Reshaping a Minibinder Against a Nematode Galectin

The starting design is a helical minibinder of 94 residues that lays its fourth helix across the strands and loops of a galectin from Trichostrongylidae, with its second helix lending support. None of these binders has been made or assayed, so structures and outcomes alike are computed.

Target sequence: MHTYAKPGTPFVFPFHEQLTSNCKIDVHGEVCTPEMRFFVDILSGPHSLLNVEFRFGNERIICLQSCSSDIDSNEIIEVTNPLQAGMKFHLNIVVRLNYYHVRLNGYTVALFPHRYPPSLAQCLAVSKYVRIYSVNVEGFQNMKDDVSTERSASSSGQDLLF

Starting binder: MNEEIVEKIFEDMIEKIKKGKYKDVFKNEEERKKYIKILKEHKEEMIELLHQNLKGILKKLLKTGELSEKEVAIFTGLLVVFIKTVEIEKEEKK

Computed backbone of the complex, before any changes:
Amino acid sequence: MHTYAKPGTPFVFPFHEQLTSNCKIDVHGEVCTPEMRFFVDILSGPHSLLNVEFRFGNERIICLQSCSSDIDSNEIIEVTNPLQAGMKFHLNIVVRLNYYHVRLNGYTVALFPHRYPPSLAQCLAVSKYVRIYSVNVEGFQNMKDDVSTERSASSSGQDLLF
Amino acid sequence: MNEEIVEKIFEDMIEKIKKGKYKDVFKNEEERKKYIKILKEHKEEMIELLHQNLKGILKKLLKTGELSEKEVAIFTGLLVVFIKTVEIEKEEKK
């Protein structure tokens, strides 16, 4: 478990180890500037593997997308943004074999299919205009394989966790 | 010390952007030139951001003069976040 308490924004949070299936990211924050959008981004260098953008004002949506400058990957998932000024939130992102399971305050926002392998992820980035209380990344500790090898989709990786 | 090296990293970043490094971050040449101008205009804010986020990397750079591929990628991520933040500010404050 890797924790970053009360980081100033914007910031980057490097993944110390490879982001693999069943890794989970937890962001606890608060909407503090409701006229300004903010985002959480999983990056591989300049490329966004998953960008989760919270929009306010006229268009109250959460946009999820992948971005690369070389490829026009414009499929955007849009859902209603339930957050309001002063509202605390818990954003949870779990890496699954085929998608990111994105939850906000316990409710599923999206199952976002991998456009790029999550193993390419190098850092989590958080924009300005949001107050962050904590960022926690778990995966290697909680996803430490017991000696059981059952049903793991990425079984070779689990055997190497020692 | 750390402040001096961070300014050198900022200047090196600008020079690399001018030479076409990190062009994946920018959609086209016009955007690249625009963001070079923005980075220079917000130099002090960017330097503070580098200092706050990259302090451990800066210590390594002081001792060895080199960054690993992972450290370069983290630096690139910070650049991306800063640029996107400036874009948000310009769009929302119009």

Each mutant is built on the working design, the best so far, and its changes are kept only if predicted binding improves.

The first mutant is Gly77Leu/Thr85Tyr, on the fourth helix. Gly77 grazes target Val12, Leu43, Gly45 and Cys123, while Thr85 rests against target Lys128. Relative to the starting design, the predicted interaction is much weaker. No reliable pose emerges, perhaps because one or both larger side chains lack room.

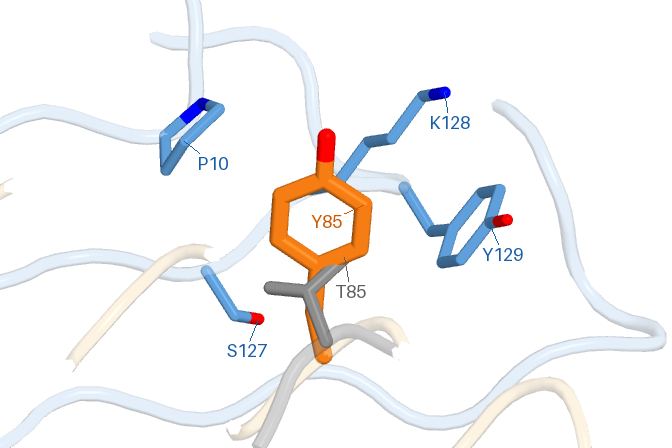
Thr85Tyr near target Ser127, Lys128 and Tyr129, with the old side chain gray, the new one orange and target residues blue. Here and below, any dashes link polar atoms that lie close in one sampled model; the discussion ignores those that don't recur across predictions.

Ile88Leu/Glu89Gln alters an isoleucine lying against target Arg37 and Phe39, and a glutamate that pairs with target Lys128 and hydrogen bonds to target Tyr129. Together they produce a loss in predicted binding. Leucine keeps both contacts and glutamine keeps the tyrosine, but the salt bridge disappears, as does a hydrogen bond from binder Asn53 to the target backbone. The missing charge is a plausible cause.

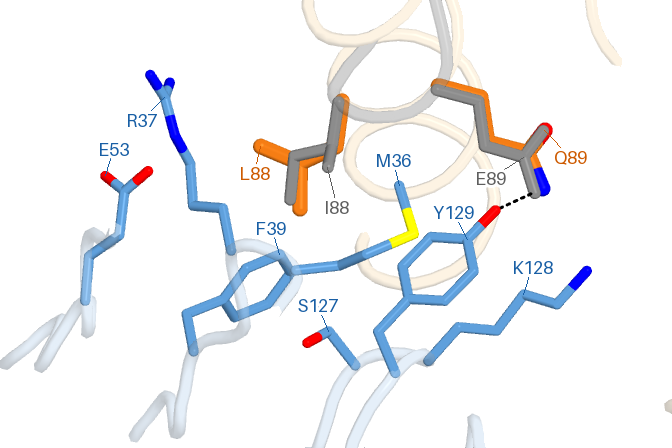
Ile88Leu/Glu89Gln with target Arg37, Phe39, Lys128 and Tyr129.

Lys84Tyr/Glu89Lys replaces the same glutamate and a lysine that touches target Phe39 and pairs with target Asp41. The computed verdict is unfavorable. The binder cannot be placed with confidence, possibly because two salt bridges are removed and a positive charge is brought near target Lys128.

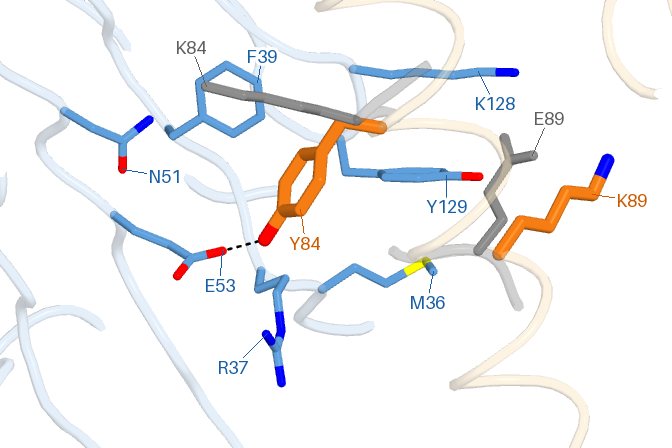
Lys84Tyr/Glu89Lys with target Phe39, Lys128 and Tyr129.

In Thr76Arg/Ile88Glu, the original threonine sits against target Gly45 and Pro46, and the isoleucine against target Arg37 and Phe39. This mutant is predicted to bind far worse. Its pose is uncertain, but arginine may crowd the target loop, and glutamate may be a poor cover for an aromatic ring.

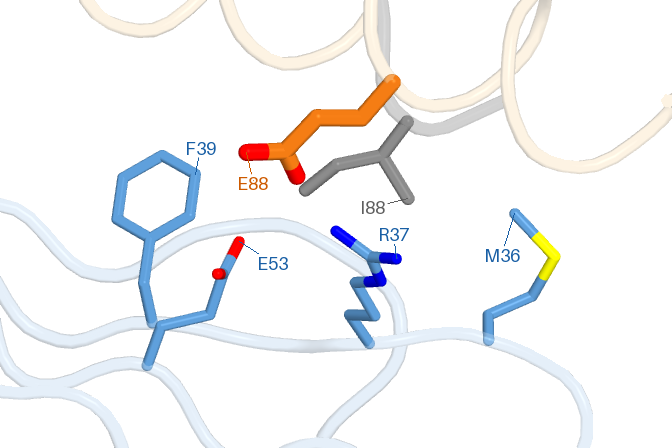
Ile88Glu beside target Arg37 and Phe39.

Thr76Ser/Gly77Tyr/Thr85Asp changes two neighbors facing the region around target Gly45, along with the threonine on target Lys128. The prediction is a severely impaired binder. With no dependable pose, the cause is open, although a second large residue at binder position 77 makes crowding a suspect.

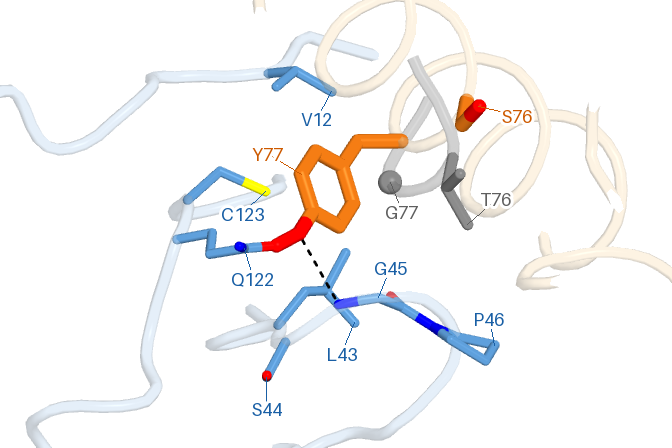
Thr76Ser/Gly77Tyr with target Leu43, Gly45, Pro46 and Cys123.

Ile74Leu/Thr85Asp alters residues that contact target Pro14 and Lys128, respectively. The modelled interaction becomes stronger, and this mutant becomes the working design. Both contacts survive. Leu74 also reaches target Phe162, while Asp85 adds target Ser127 and a hydrogen bond to the backbone of target Lys128. A short carboxylate seems well suited to this loop, though either change could supply the gain.

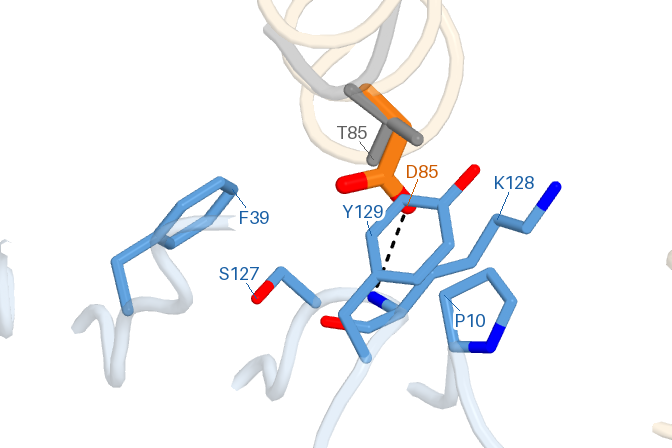
Thr85Asp beside target Ser127 and Lys128.

Gly77Pro/Val80Ala replaces the glycine that skims the target and a valine resting on target Pro46. Introduced into the working design, the pair lowers predicted binding. Pro77 presses against target Leu43, Gly45 and Cys123, and Ala80 still meets target Pro46. Proline's tendency to distort a helix, or alanine's smaller surface, may outweigh the closer contact.

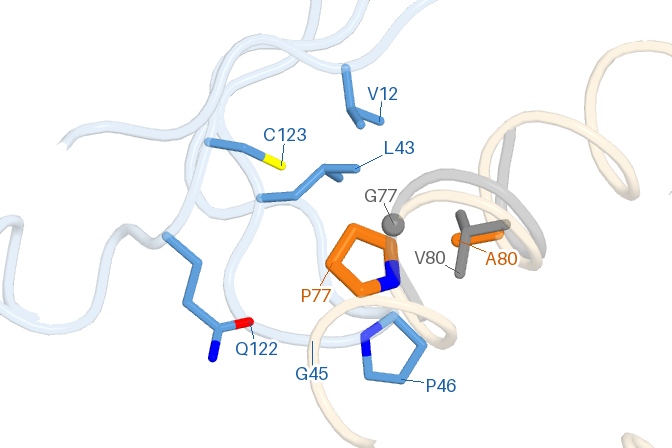
Gly77Pro/Val80Ala with target Leu43, Gly45, Pro46 and Cys123.

Glu45Asn/Leu49Trp/Gly77Met combines that glycine site with the second helix, where Glu45 pairs with target Lys128 and Leu49 touches target Pro10. The computed verdict is strongly unfavorable. No convincing pose is found. Bulk at binder position 77 is again a likely problem, but the lost charge and the tryptophan could contribute.

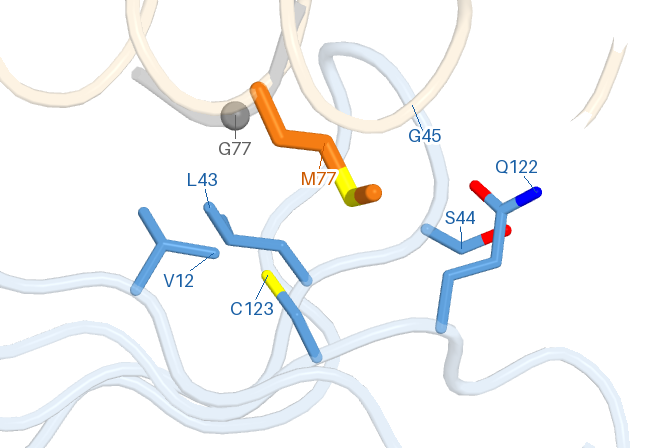
Gly77Met among target Val12, Leu43, Gly45 and Cys123.

Asn53Asp/Asp85Glu changes an asparagine lying on target Phe11 and the aspartate bonded to the backbone of target Lys128. The mutant is expected to bind far worse. Yet the old contacts persist, and Glu85 adds target Pro10 and Phe39, so the contacts do not explain the loss.

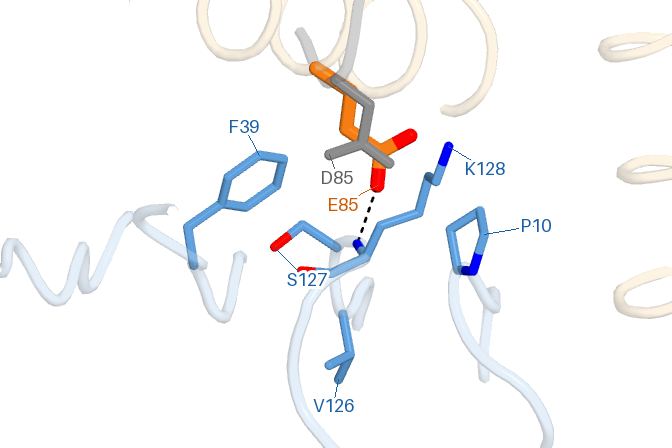
Asp85Glu with target Pro10, Phe39, Ser127 and Lys128.

Glu45Ile/Glu89Asp replaces both glutamates that form salt bridges with target Lys128. The result is modelled as an impaired binder. Asp89 retains its bridge and its hold on target Tyr129, whereas Ile45 makes no lasting contact. Leaving the lysine with one fewer acidic partner may account for the decline.

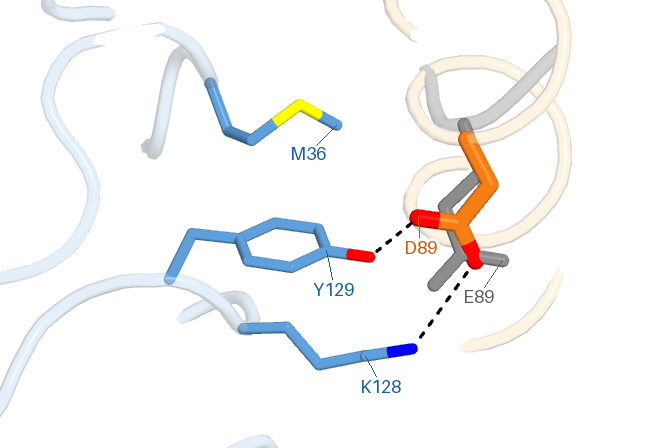
Glu89Asp beside target Lys128 and Tyr129.

In Leu74Phe/Lys84Arg, the leucine starts against target Pro14 and Phe162, and the lysine against target Phe39 and Asp41. The predicted interaction is weaker than the working design's. Arg84 preserves the lysine's contacts, but Phe74 trades target Phe162 for Val12. Binder Asn53 leaves target Phe11, and binder Glu92 loses its salt bridge to target Arg37, suggesting that the larger residues disturb the fit elsewhere.

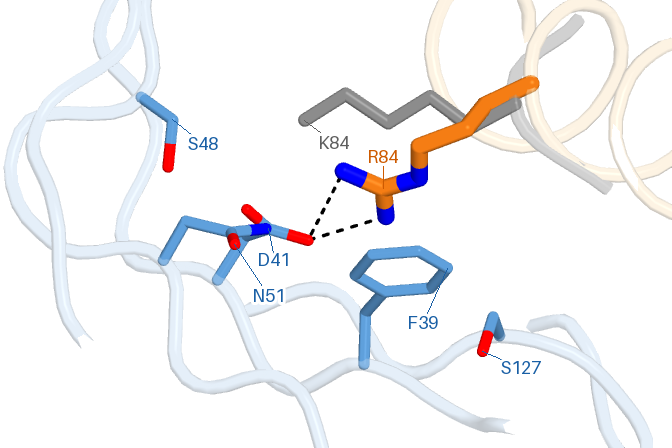
Lys84Arg beside target Phe39 and Asp41.

Glu91Gln/Glu92Pro alters two glutamates that pair with target Arg37, the second also touching target Met36. It produces essentially no net change in predicted binding and is not kept. Both salt bridges go, but the Gln91 backbone hydrogen bonds to the arginine and Pro92 still meets the methionine. These charges at the helix end appear dispensable.

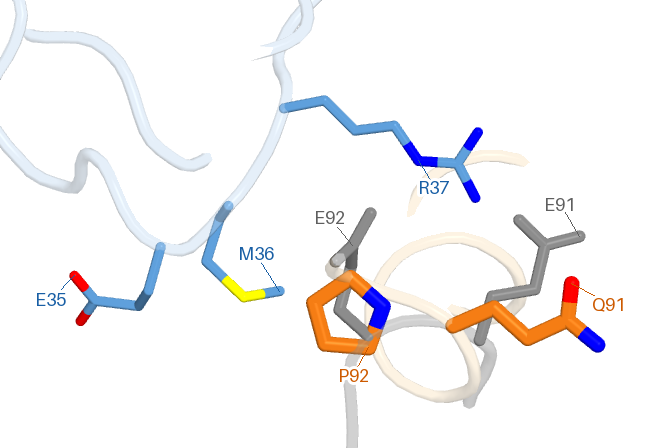
Glu91Gln/Glu92Pro with target Glu35, Met36 and Arg37.

Leu49Ile/Asn53Tyr/Ala73Tyr changes residues resting on target Pro10, Phe11 and Gln122, respectively. The predicted effect is highly unfavorable. Ile49 keeps its partner, but Tyr53 now meets target Val12, Tyr73 meets target Gly45, and the binder shifts. The two rings probably do not fit the original arrangement.

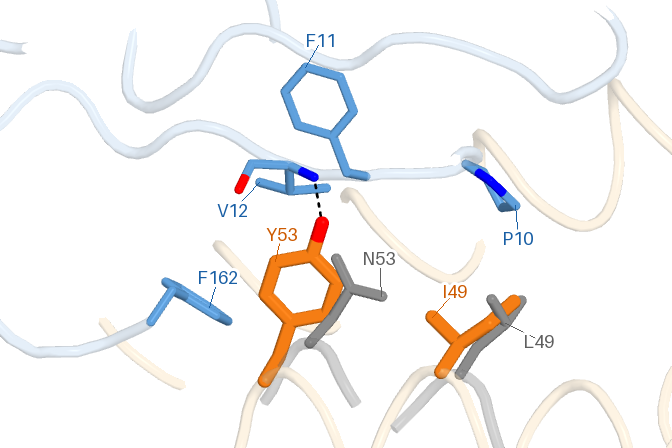
Leu49Ile/Asn53Tyr with target Pro10, Phe11 and Val12.

Val81Phe/Asp85Glu alters a valine touching target Pro10, Phe39 and Ala125, and the aspartate on target Ser127 and Lys128. The pair makes the design bind worse in the prediction. Glu85 keeps the backbone hydrogen bond, and Phe81 spreads as far as target Asp41 and Leu43. However, binder Glu45 loses its salt bridge and binder Leu74 leaves target Pro14, as though the added bulk pries other contacts apart.

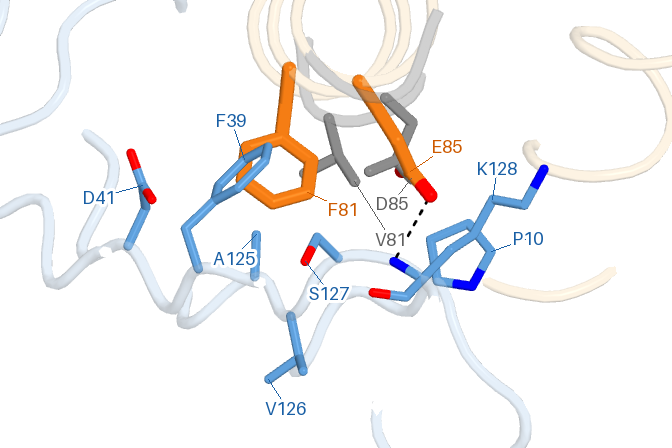
Val81Phe/Asp85Glu with target Phe39, Asp41, Ala125 and Lys128.

Glu11Lys/Thr76Ser changes a first-helix residue with no stable target contact and the threonine on target Gly45 and Pro46. The prediction is an improved binder, and both changes are carried forward. Ser76 keeps only the proline contact, while binder Tyr22 gains target Gly45 and His47. Binder Lys70 regains a hydrogen bond to the backbone of target Phe15, though binder Lys84 loses its bridge to target Asp41. The smaller serine may let its neighbors settle closer, but an effect of the distant charge reversal cannot be excluded.

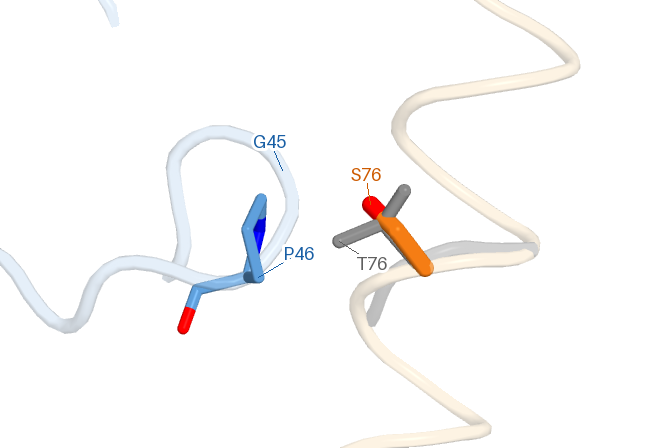
Thr76Ser beside target Gly45 and Pro46.

Asp24Glu/Asn53Gln/Val81Ile enlarges each side chain by one carbon. Asp24, in a loop, hydrogen bonds to target Ser69 near target Asp70, Asn53 contacts target Phe11 and Val12, and Val81 touches target Phe39. The computed interaction is much weaker. Glu24 only brushes target Pro46, Gln53 retains just a hydrogen bond to the backbone of target Val12, and Ile81 adds target Pro10 and Ala125. The pose moves and binder Tyr22 loses its packing, suggesting little tolerance for the combined bulk.

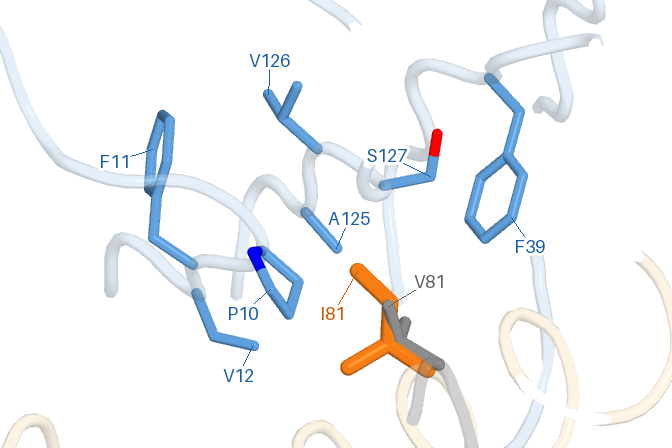
Val81Ile among target Pro10, Phe39 and Ala125.

In Asp12Ile/Asp24His/Ala73Gly, Asp12 has no persistent target contact, Asp24 lies by target Ser69 and Asp70, and Ala73 grazes target Gly45 and Gln122. The changes produce a gain in predicted binding and join the working design. Ile12 makes no steady contact, His24 lightly touches target Ser69, and Gly73 skims target Gly45, Pro46 and Gln122. Relief of repulsion from target Asp70 is a plausible reason, although no change is tested alone.

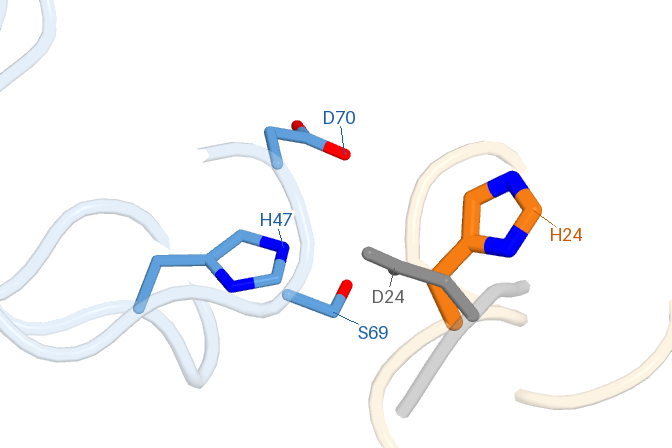
Asp24His near target His47, Ser69 and Asp70.

Ser68Thr/Glu69Lys alters two residues at the start of the fourth helix, neither in steady contact with the target. The computed verdict is unfavorable. The new residues are similarly detached, but binder Tyr22 loses its contact with target Gly45 and its hydrogen bond to target Gln122. The effect appears indirect, and its cause is unclear.

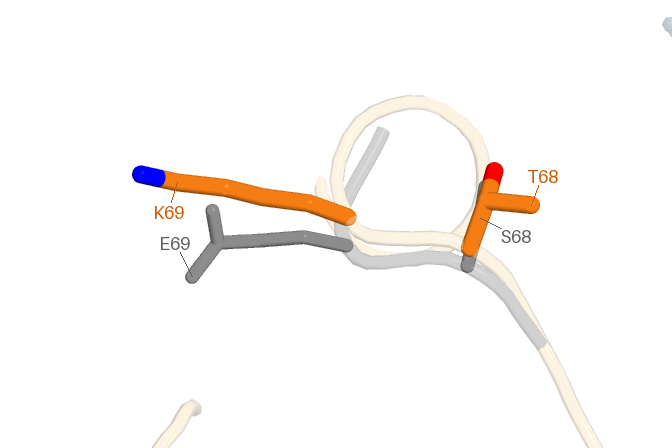
Ser68Thr/Glu69Lys, with no target residue near enough to draw.

The best design therefore carries Glu11Lys/Asp12Ile/Asp24His/Ala73Gly/Ile74Leu/Thr76Ser/Thr85Asp. It has a confidently modelled interface and is predicted to bind far better than the start.

Final binder: MNEEIVEKIFKIMIEKIKKGKYKHVFKNEEERKKYIKILKEHKEEMIELLHQNLKGILKKLLKTGELSEKEVGLFSGLLVVFIKDVEIEKEEKK

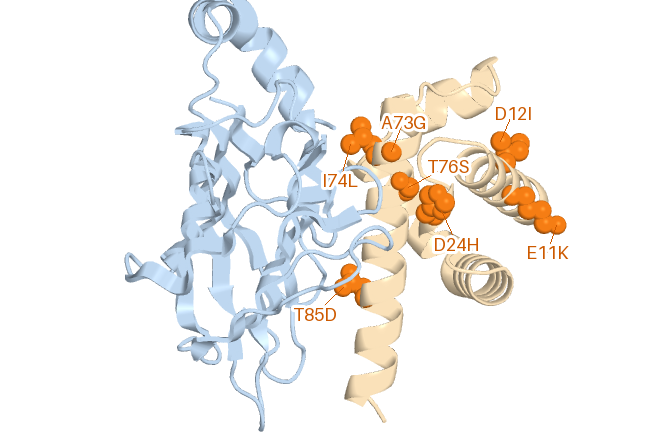
The final complex, with the target pale blue, the binder pale orange and the changed side chains as orange spheres.

The predictions favor a fourth helix that lies close against this galectin. Moderate aliphatic side chains carry the packing: binder Leu74 on target Pro14, Leu78 on target Val12, Val80 on target Pro46, and Val81 and Ile88 on target Phe39, beside binder Lys84. Small residues at binder positions 73, 76 and 77 suit the target's Gly45 loop, which binder Tyr22 also touches. Around target Lys128 the preference is acidic, with binder Glu45 and Glu89 forming salt bridges and binder Asp85 bonding to the backbone. Asparagine is favored at binder position 53, where it bonds to the backbone of target Val12, and a nonacidic residue may suit binder position 24.

The predictions discourage replacing binder Gly77 or Asn53, enlarging binder Val81 or Asp85, and removing the acidic partners of target Lys128, whereas the charges at binder positions 91 and 92 seem optional. Since every mutant combines changes, these preferences are inferences, but bulk that adds local contacts repeatedly accompanies weaker predicted binding.